# Fitting a minibinder to a Gordonia helicase associated domain

The binder covered a largely helical surface on a helicase associated domain-containing protein from Gordonia. One target helix offered small alanines set among histidines and charged side chains, and a second helical stretch added a charged rim.

Target sequence: MSSYEKRFEAGIAHLHRYVAVHGSSSPPHGSMINGFRVGSWVGSRRTEYRGGRLSAERIRRIETEFPDWRWTIRTRT

Starting minibinder, 69 residues: QPFKSEEEAKREAERIAEELLEKNGGFSAEQRAEVRKMVREVFANPNMRNPTPDTFRRIIESIIAAFAQ

Predicted complex (target, then binder):
């Protein structure tokens, strides 16, 4: 398993733990769970998505596993 | 098909975790303990929406991959 694949899987796993504790797949920036920077991980996936660097397979996986996932954060209305 | 009960889901999650740990050698006793702990914690919360067995297995695979060499 590549280093990138390992980091992706670690983030998925820790985000599931975050959801189990907090009930949301949108941790604030800087949030941690078990020493894992889950807020930064989520932000990185969103940045990759906006830049077209996140594969369709990974997009689908995130959306399937986290039904409340959001790719964009509303900043103002 | 979703699992019939939360207890059945937890039991199956633990069984799958042990199966995958056995198949993916190279984990220390400490790493195995951390995987088991995380599996229990992830699946203990009722917010865990009884997912399909395929999704369930993929979540456990992600947990195990987090500790892989």
């Amino acid at each position: 398993m590549s280093s990138y694949e390992k980091r992706f899987e670690a983030g998925i796993a820790h985000l599931h733990r975050y959801v189990a504790v907090h009930g949301s797949s949108s941790p604030p920036h800087g949030s941690m769970i078990n020493g894992f920077r889950v807020g930064s991980w989520v932000g990185s996936r969103r940045t990759e998505y906006r830049g077209g660097r996140l594969s369709a397979e990974r997009i689908r996986r995130i959306e399937t596993e986290f039904p409340d996932w959001r790719w964009t954060i509303r900043t103002r209305t | 098909q979703p699992f019939k009960s939360e207890e059945e889901a937890k039991r199956e999650a633990e069984r799958i975790a042990e199966e995958l740990l056995e198949k993916n050698g190279g984990f220390s006793a400490e790493q195995r303990a951390e995987v088991r702990k995380m599996v229990r914690e992830v699946f203990a919360n009722p917010n865990m929406r009884n997912p399909t067995p395929d999704t369930f297995r993929r979540i456990i695979e992600s947990i195990i991959a987090a500790f892989a060499q």

From the binder's helix 2, M38 and V42 lay against the target between A13 and R17, while E41 paired with target R17. The binder's helix 4 ran from target R61 and E65, across H16 and A13, toward K6.

All structures here were computed, and each effect on binding is a model's judgment of the interface, not a measurement. Each trial altered the best design so far, called the reference, and every change refers to a binder residue.

## Trial 1

Per the model, E41->R, R58->W and Q69->S probably impaired recognition of the target. The variant could not be placed reliably, and the starting design stayed. E41 and R58 had formed salt bridges with target R17 and E65, respectively, while terminal Q69 only grazed target K6. Losing those charge pairs was a plausible cause.

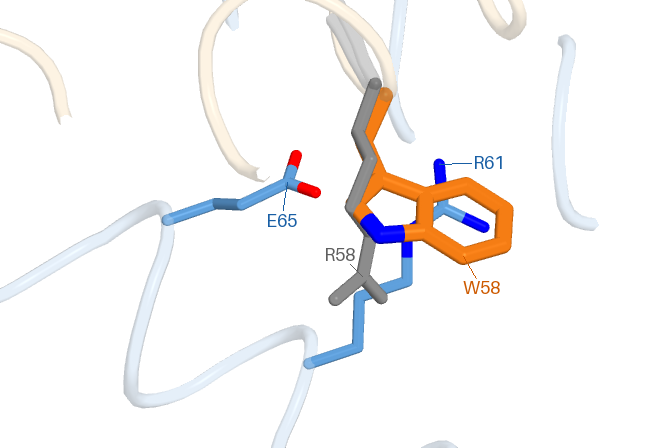
R58->W overlaid on the reference pose near target R61 and E65, with the old side chain gray, the new one orange and target residues blue. These views use one predicted model apiece and draw its polar contacts as dashes; the text goes by what most predictions agree on, which may be fewer bonds.

## Trial 2

N45->S left the binder's predicted hold on the target far tighter, and the variant became the reference. From the loop after helix 2, both asparagine and serine rested on target A20 and hydrogen-bonded to its backbone. The contacts therefore did not explain the gain, although the shorter side chain may have suited the loop better.

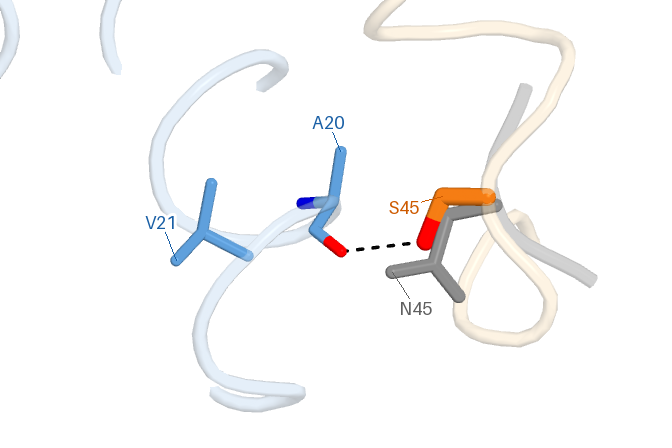
N45->S beside target A20 and V21.

## Trial 3

The variant with E41->R, S45->V and R58->E was predicted to bind far more weakly than the reference and was dropped. No dependable complex emerged. Arginine at 41 would have faced the like charge of target R17, and valine lacked the hydroxyl with which serine could bond to the backbone of target A20. Either might have contributed, as might the charge reversal at 58.

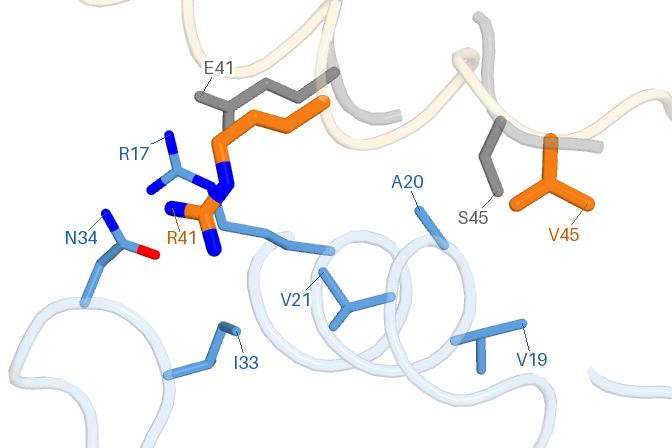
E41->R and S45->V overlaid on the reference pose near target R17 and A20.

## Trial 4

According to the model, M38->Y, V42->H, N47->E and A65->W probably impaired recognition severely, so none was kept. The binder shifted. Position 38 moved from target A13, H14 and R17 to H16, V19 and A20, while H42, E47 and W65 met target E65, P67 and A13, respectively. New packing along helix 4 apparently could not make up for losing the E41 salt bridge and the S45 contacts.

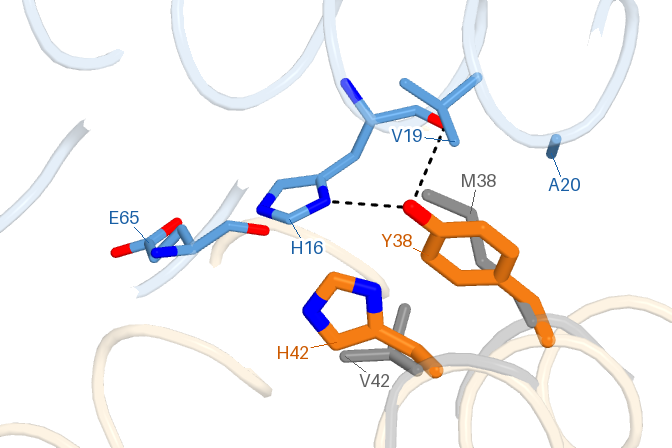
M38->Y and V42->H near target H16, V19, A20 and E65, with the old binder overlaid on the new pose.

## Trial 5

V42->D, R49->K and A68->G left the modelled hold far looser and were discarded. The model found no convincing placement. R49 had made no lasting contact and A68 only brushed target K6, but V42 had sat against target H16 and R17. Suspicion thus fell on the aspartate, since a charge is costly to remove from water.

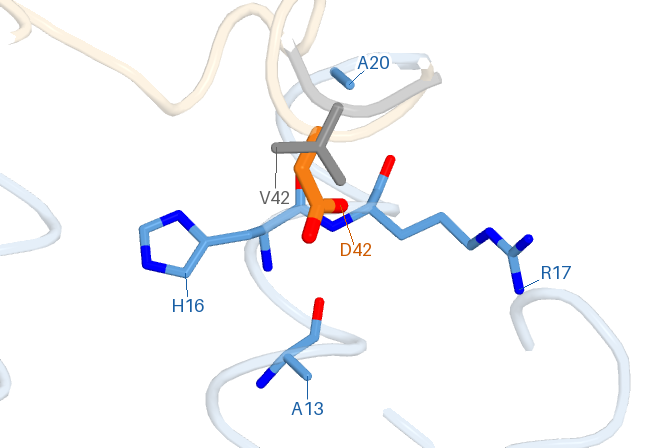
V42->D overlaid on the reference pose near target H16 and R17.

## Trial 6

With V42->I, I59->M, A66->R and A68->P, predicted binding was far weaker, and the reference stood. The variant's position on the target was uncertain. Arginine may have been too large where A66 had met target A10, and proline may have disturbed the end of helix 4. The milder changes beside target H16, at 42 and 59, could not be judged separately.

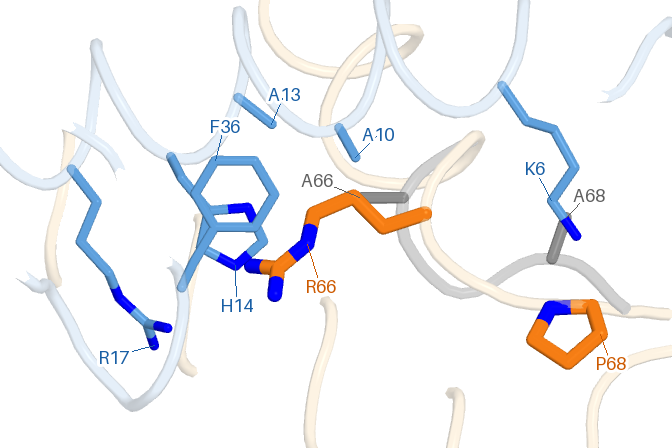
A66->R and A68->P overlaid on the reference pose near target K6 and A10.

## Trial 7

Per the model, P2->G, E30->Q, M38->R and S45->N probably did great harm to recognition, and the set was rejected. The binder docked differently. R38 left the patch that methionine had covered for target H16, V19 and E65, and N45 bonded to the backbone of target T64 instead of A20. Positions 2 and 30 stayed out of contact. Both the new charge at 38 and the reversal of trial 2 were plausible causes.

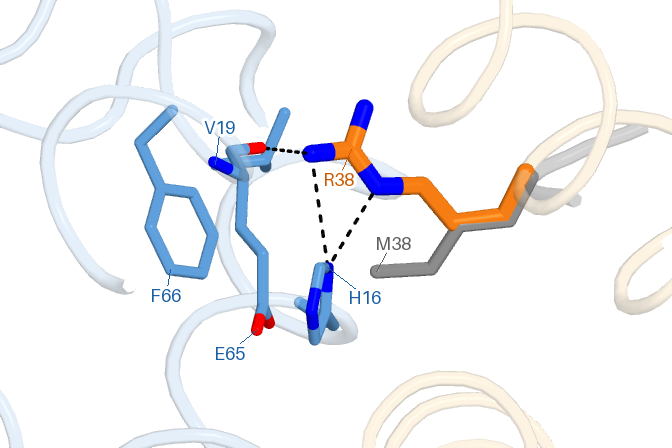
M38->R near target H16, V19 and E65, with the old binder overlaid on the new pose.

## Trial 8

M38->F, N47->R and A65->I tightened the predicted hold, and all were carried forward. F38 covered target A13, H14 and R17, as methionine had. In helix 3, position 47 traded target A20 and G23 for packing on V19 and hydrogen bonds to the side chain and backbone of H16. I65 reached target M1 and K6 as well as E9.

Binder M48 also settled against target H16, though S45 lost its hydrogen bond. Broader coverage probably helped, but no single change could be credited.

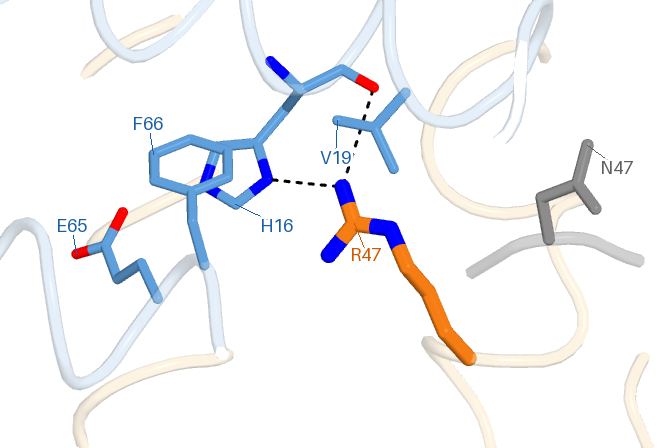
N47->R near target H16 and V19, with the old binder overlaid on the new pose.

## Trial 9

The R58->D variant was computed to bind more weakly than the reference, so arginine stayed. From helix 4, R58 had formed a salt bridge with target E57 and lain against target R61 despite their like charges. Aspartate scarcely reached target R61 and E65, and binder M48 and T55 lost their packing. This partly acidic rim seemed to prefer a long, positive side chain.

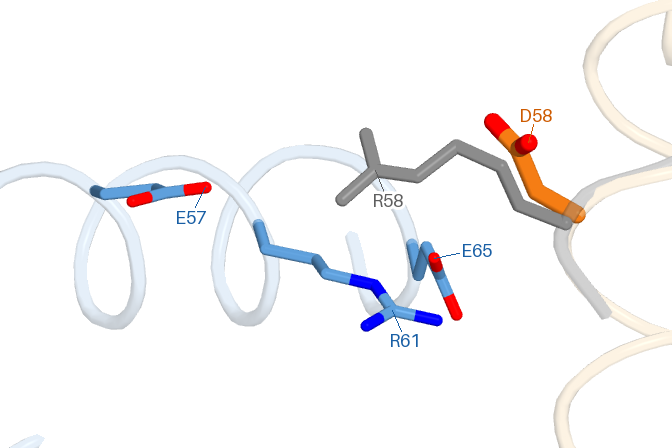
R58->D beside target E57, R61 and E65.

## Trial 10

In the model, F38->Y, E41->L, I59->E and Q69->F probably weakened recognition greatly, and they were set aside. No trustworthy arrangement was found. Leucine could not preserve the salt bridge to target R17, and glutamate put a charge where I59 had leaned on target H16. These were likely liabilities, though the aromatic changes could also have mattered.

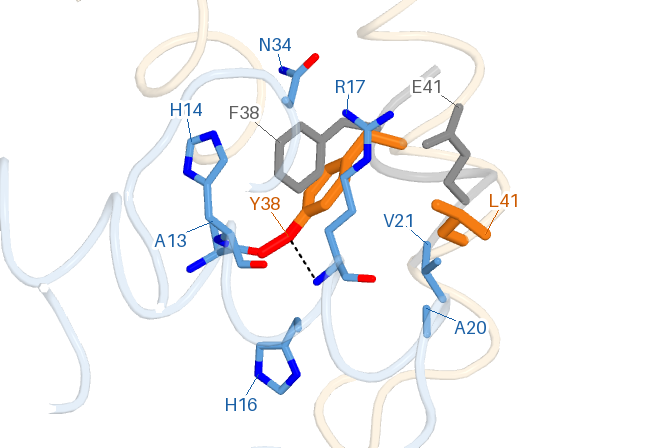
F38->Y and E41->L near target A13, H14 and R17.

## Trial 11

E12->A, R58->D, I60->V and S62->A left the expected hold far looser and were not adopted. D58 made a backbone hydrogen bond to target R61, but lost the bridge to target E57 and sat near the like charge of target E65. A62 still touched target I12 and A13, without serine's hydrogen bonds to E9 and R61. Binder R47 and M48 also lost contacts with target H16, while positions 12 and 60 stayed off the interface. Given trial 9, aspartate probably accounted for part of the decline.

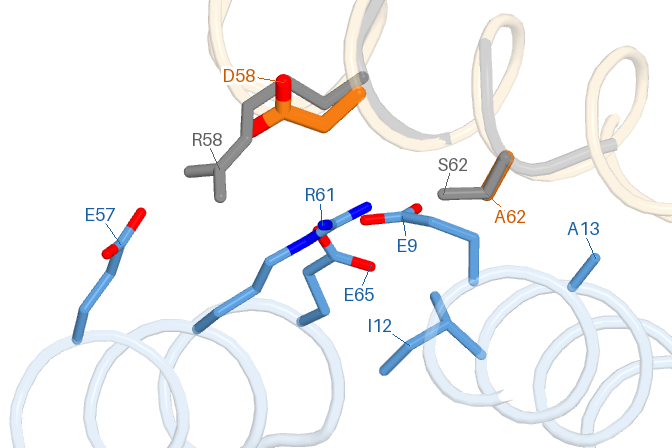
S62->A and R58->D among target E9, I12, A13, E57, R61 and E65.

## Trial 12

The variant carrying F38->I, R47->E, I59->W and S62->E was predicted to bind far more weakly and was abandoned. It had no well-defined binding mode. Glutamate at 62 would have approached the negative target E9, tryptophan may have crowded target H16, and E47 could not donate hydrogen bonds to that histidine as arginine had.

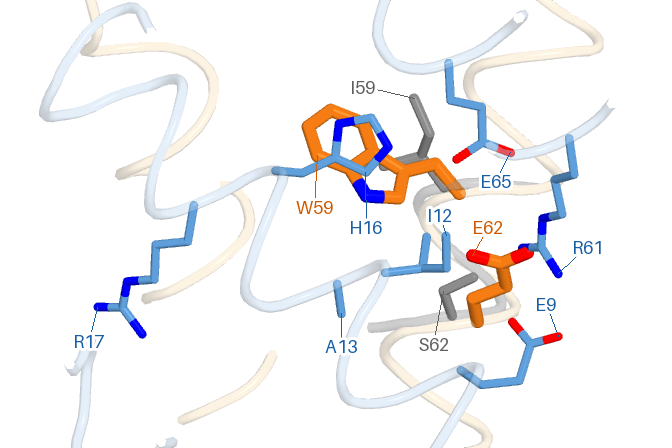
S62->E and I59->W overlaid on the reference pose near target E9, A13 and H16.

## Trial 13

Per the model, K4->P, P51->V, E61->R and S62->A probably enhanced recognition, giving a new reference. Loop positions 4 and 51 and the binder's own position 61 had no persistent target contact before or after. A62 again kept its packing on target I12 and A13 while giving up serine's hydrogen bonds, so those bonds appeared dispensable here. The contacts did not account for the improvement.

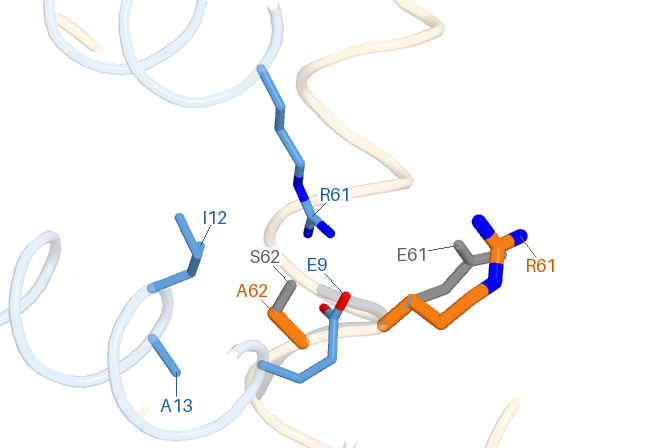
Binder changes S62->A and E61->R near target E9, I12, A13 and R61.

## Trial 14

F38->Y, E41->K, I59->L and Q69->Y made the computed hold far looser, leaving the reference in place. The model could not settle on a complex. Lysine would have turned attraction to target R17 into repulsion, a reading consistent with trials 1 and 3. Altered packing at 38, 59 and 69 may have added to the cost.

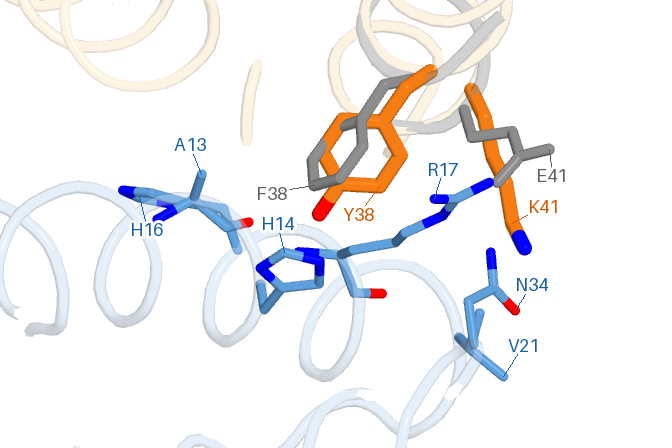
F38->Y and E41->K overlaid on the reference pose near target A13, H14 and R17.

## Trial 15

With F38->W, E41->K, R47->K and A62->D, the binder was expected to bind far more weakly, and nothing was retained. Its docking was unresolved. Besides reversing the charge opposite target R17 again, the set enlarged the ring at 38, shortened the partner of target H16 and put a carboxylate against nonpolar target I12 and A13. Any of these could have hurt.

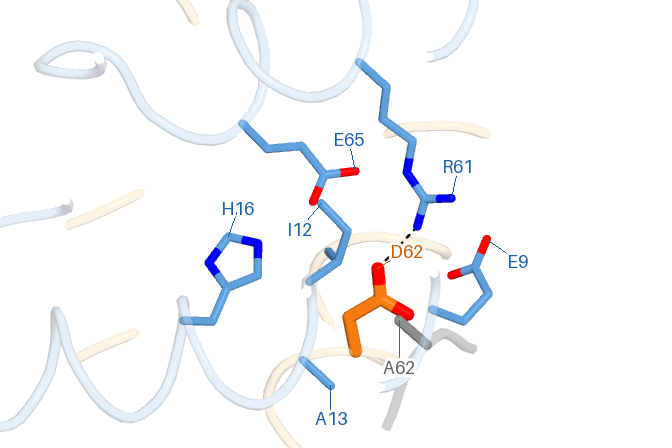
A62->D near target E9, I12 and A13.

## Trial 16

By the model's estimate, Q1->N, N50->A, F56->A and I60->V probably improved recognition, and they entered the reference. These positions, at the N terminus and in helices 3 and 4, had no consistent target contact with either side chain. Binder I63 gained packing on target A13, so smaller residues may have let helix 4 settle differently, but the evidence was indirect.

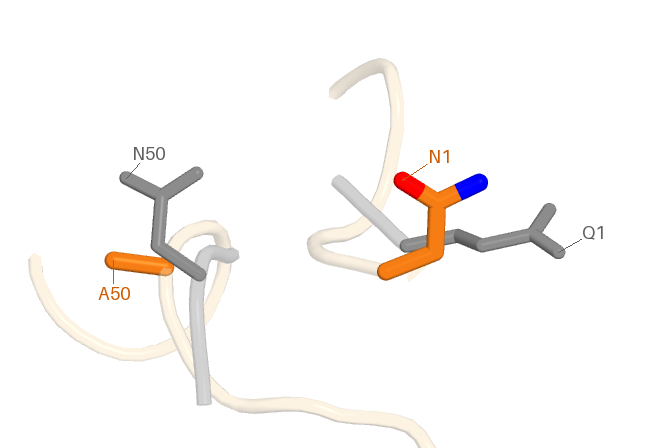
Q1->N and N50->A, with the old binder overlaid on the new pose and no target residue close enough to draw.

## Trial 17

E41->D, I59->Q, A62->H and I65->V loosened the predicted hold greatly and were dropped. No credible bound structure resulted. Histidine may not have fitted where A62 had nestled against target E9, I12 and A13. The shorter side chains at 41 and 65 might also have fallen short of their partners, and glutamine made the contact with target H16 more polar.

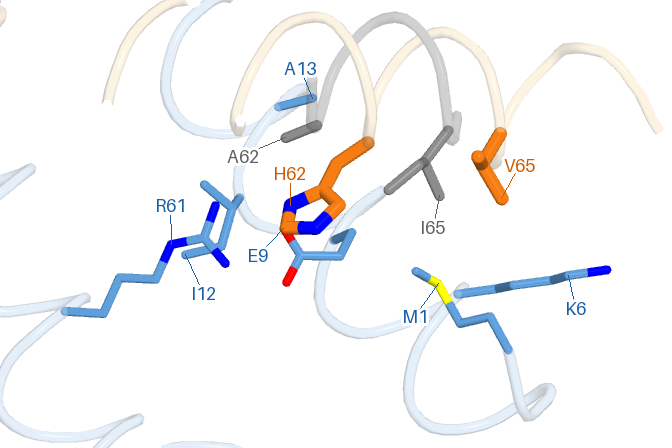
A62->H and I65->V near target M1, K6, E9, I12 and A13.

## Trial 18

The V42->E variant was predicted to bind far more weakly than the reference, so valine stayed. Glutamate still touched target H16 and replaced packing on target R17 with a salt bridge. Binder R61 also paired with target E9, though it neared the like charge of target R61. Meanwhile, F38 lost contact with target H14, and I63 with target A13. The new charge pairs apparently did not repay the lost packing and the likely cost of partly burying a carboxylate.

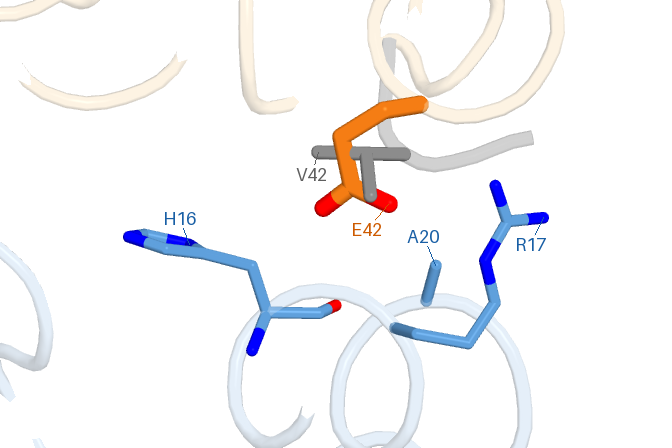
V42->E beside target H16, R17 and A20.

## Trial 19

Per the model, E8->A, E30->Q, K37->Q and F67->V probably enhanced recognition, and all were kept. In helix 2, K37 had held a positive charge close to target R17, whereas neutral Q37 made no regular contact. The other changed positions lay off the interface, and binder I63 lost its packing on target A13. Relief of repulsion was a reasonable explanation, although K37->Q was not tested alone.

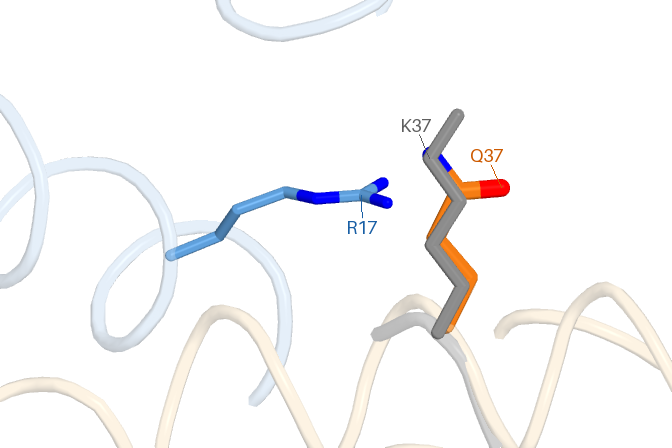
K37->Q near target R17.

## The resulting design

The variant from trial 19 was the best overall, with a confidently modelled interface and far better predicted binding than the start. It combined the changes from trials 2, 8, 13, 16 and 19.

Final sequence: NPFPSEEAAKREAERIAEELLEKNGGFSAQQRAEVRQFVREVFASPRMRAVTPDTARRIVRAIIIAVAQ

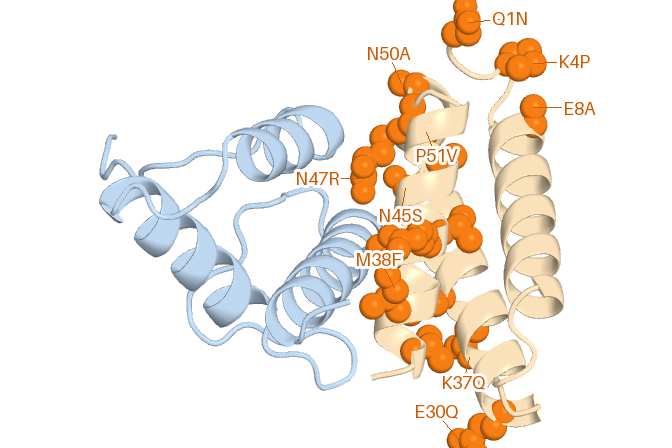
The final complex, with the target pale blue, the binder pale orange and side chains that differ from the start shown as orange spheres.

## What this target wants from a binder

The predictions favored nonpolar cover over target A13, H14, H16 and R17, supplied by binder F38, V42, M48 and I59. Along helix 4, they favored small residues at 62 and 66, opposite target A13 and A10, and accommodated the larger I65 beside target M1, K6 and E9.

Around this core, the favored design placed E41 against target R17 with a neutral residue at 37, R47 against target H16, and R58 at the rim near target E57. Serine at 45, beside target A20, was the only gain traced to a single change.

The clearest things to avoid, each predicted to weaken binding on its own, were glutamate at 42 and aspartate at 58. Combined changes also argued, less directly, against a positive charge at 41, polar residues at 59, and bulky or charged residues at 62 and 66. Overall, the predictions favored keeping the central packing intact and matching charges around its edge.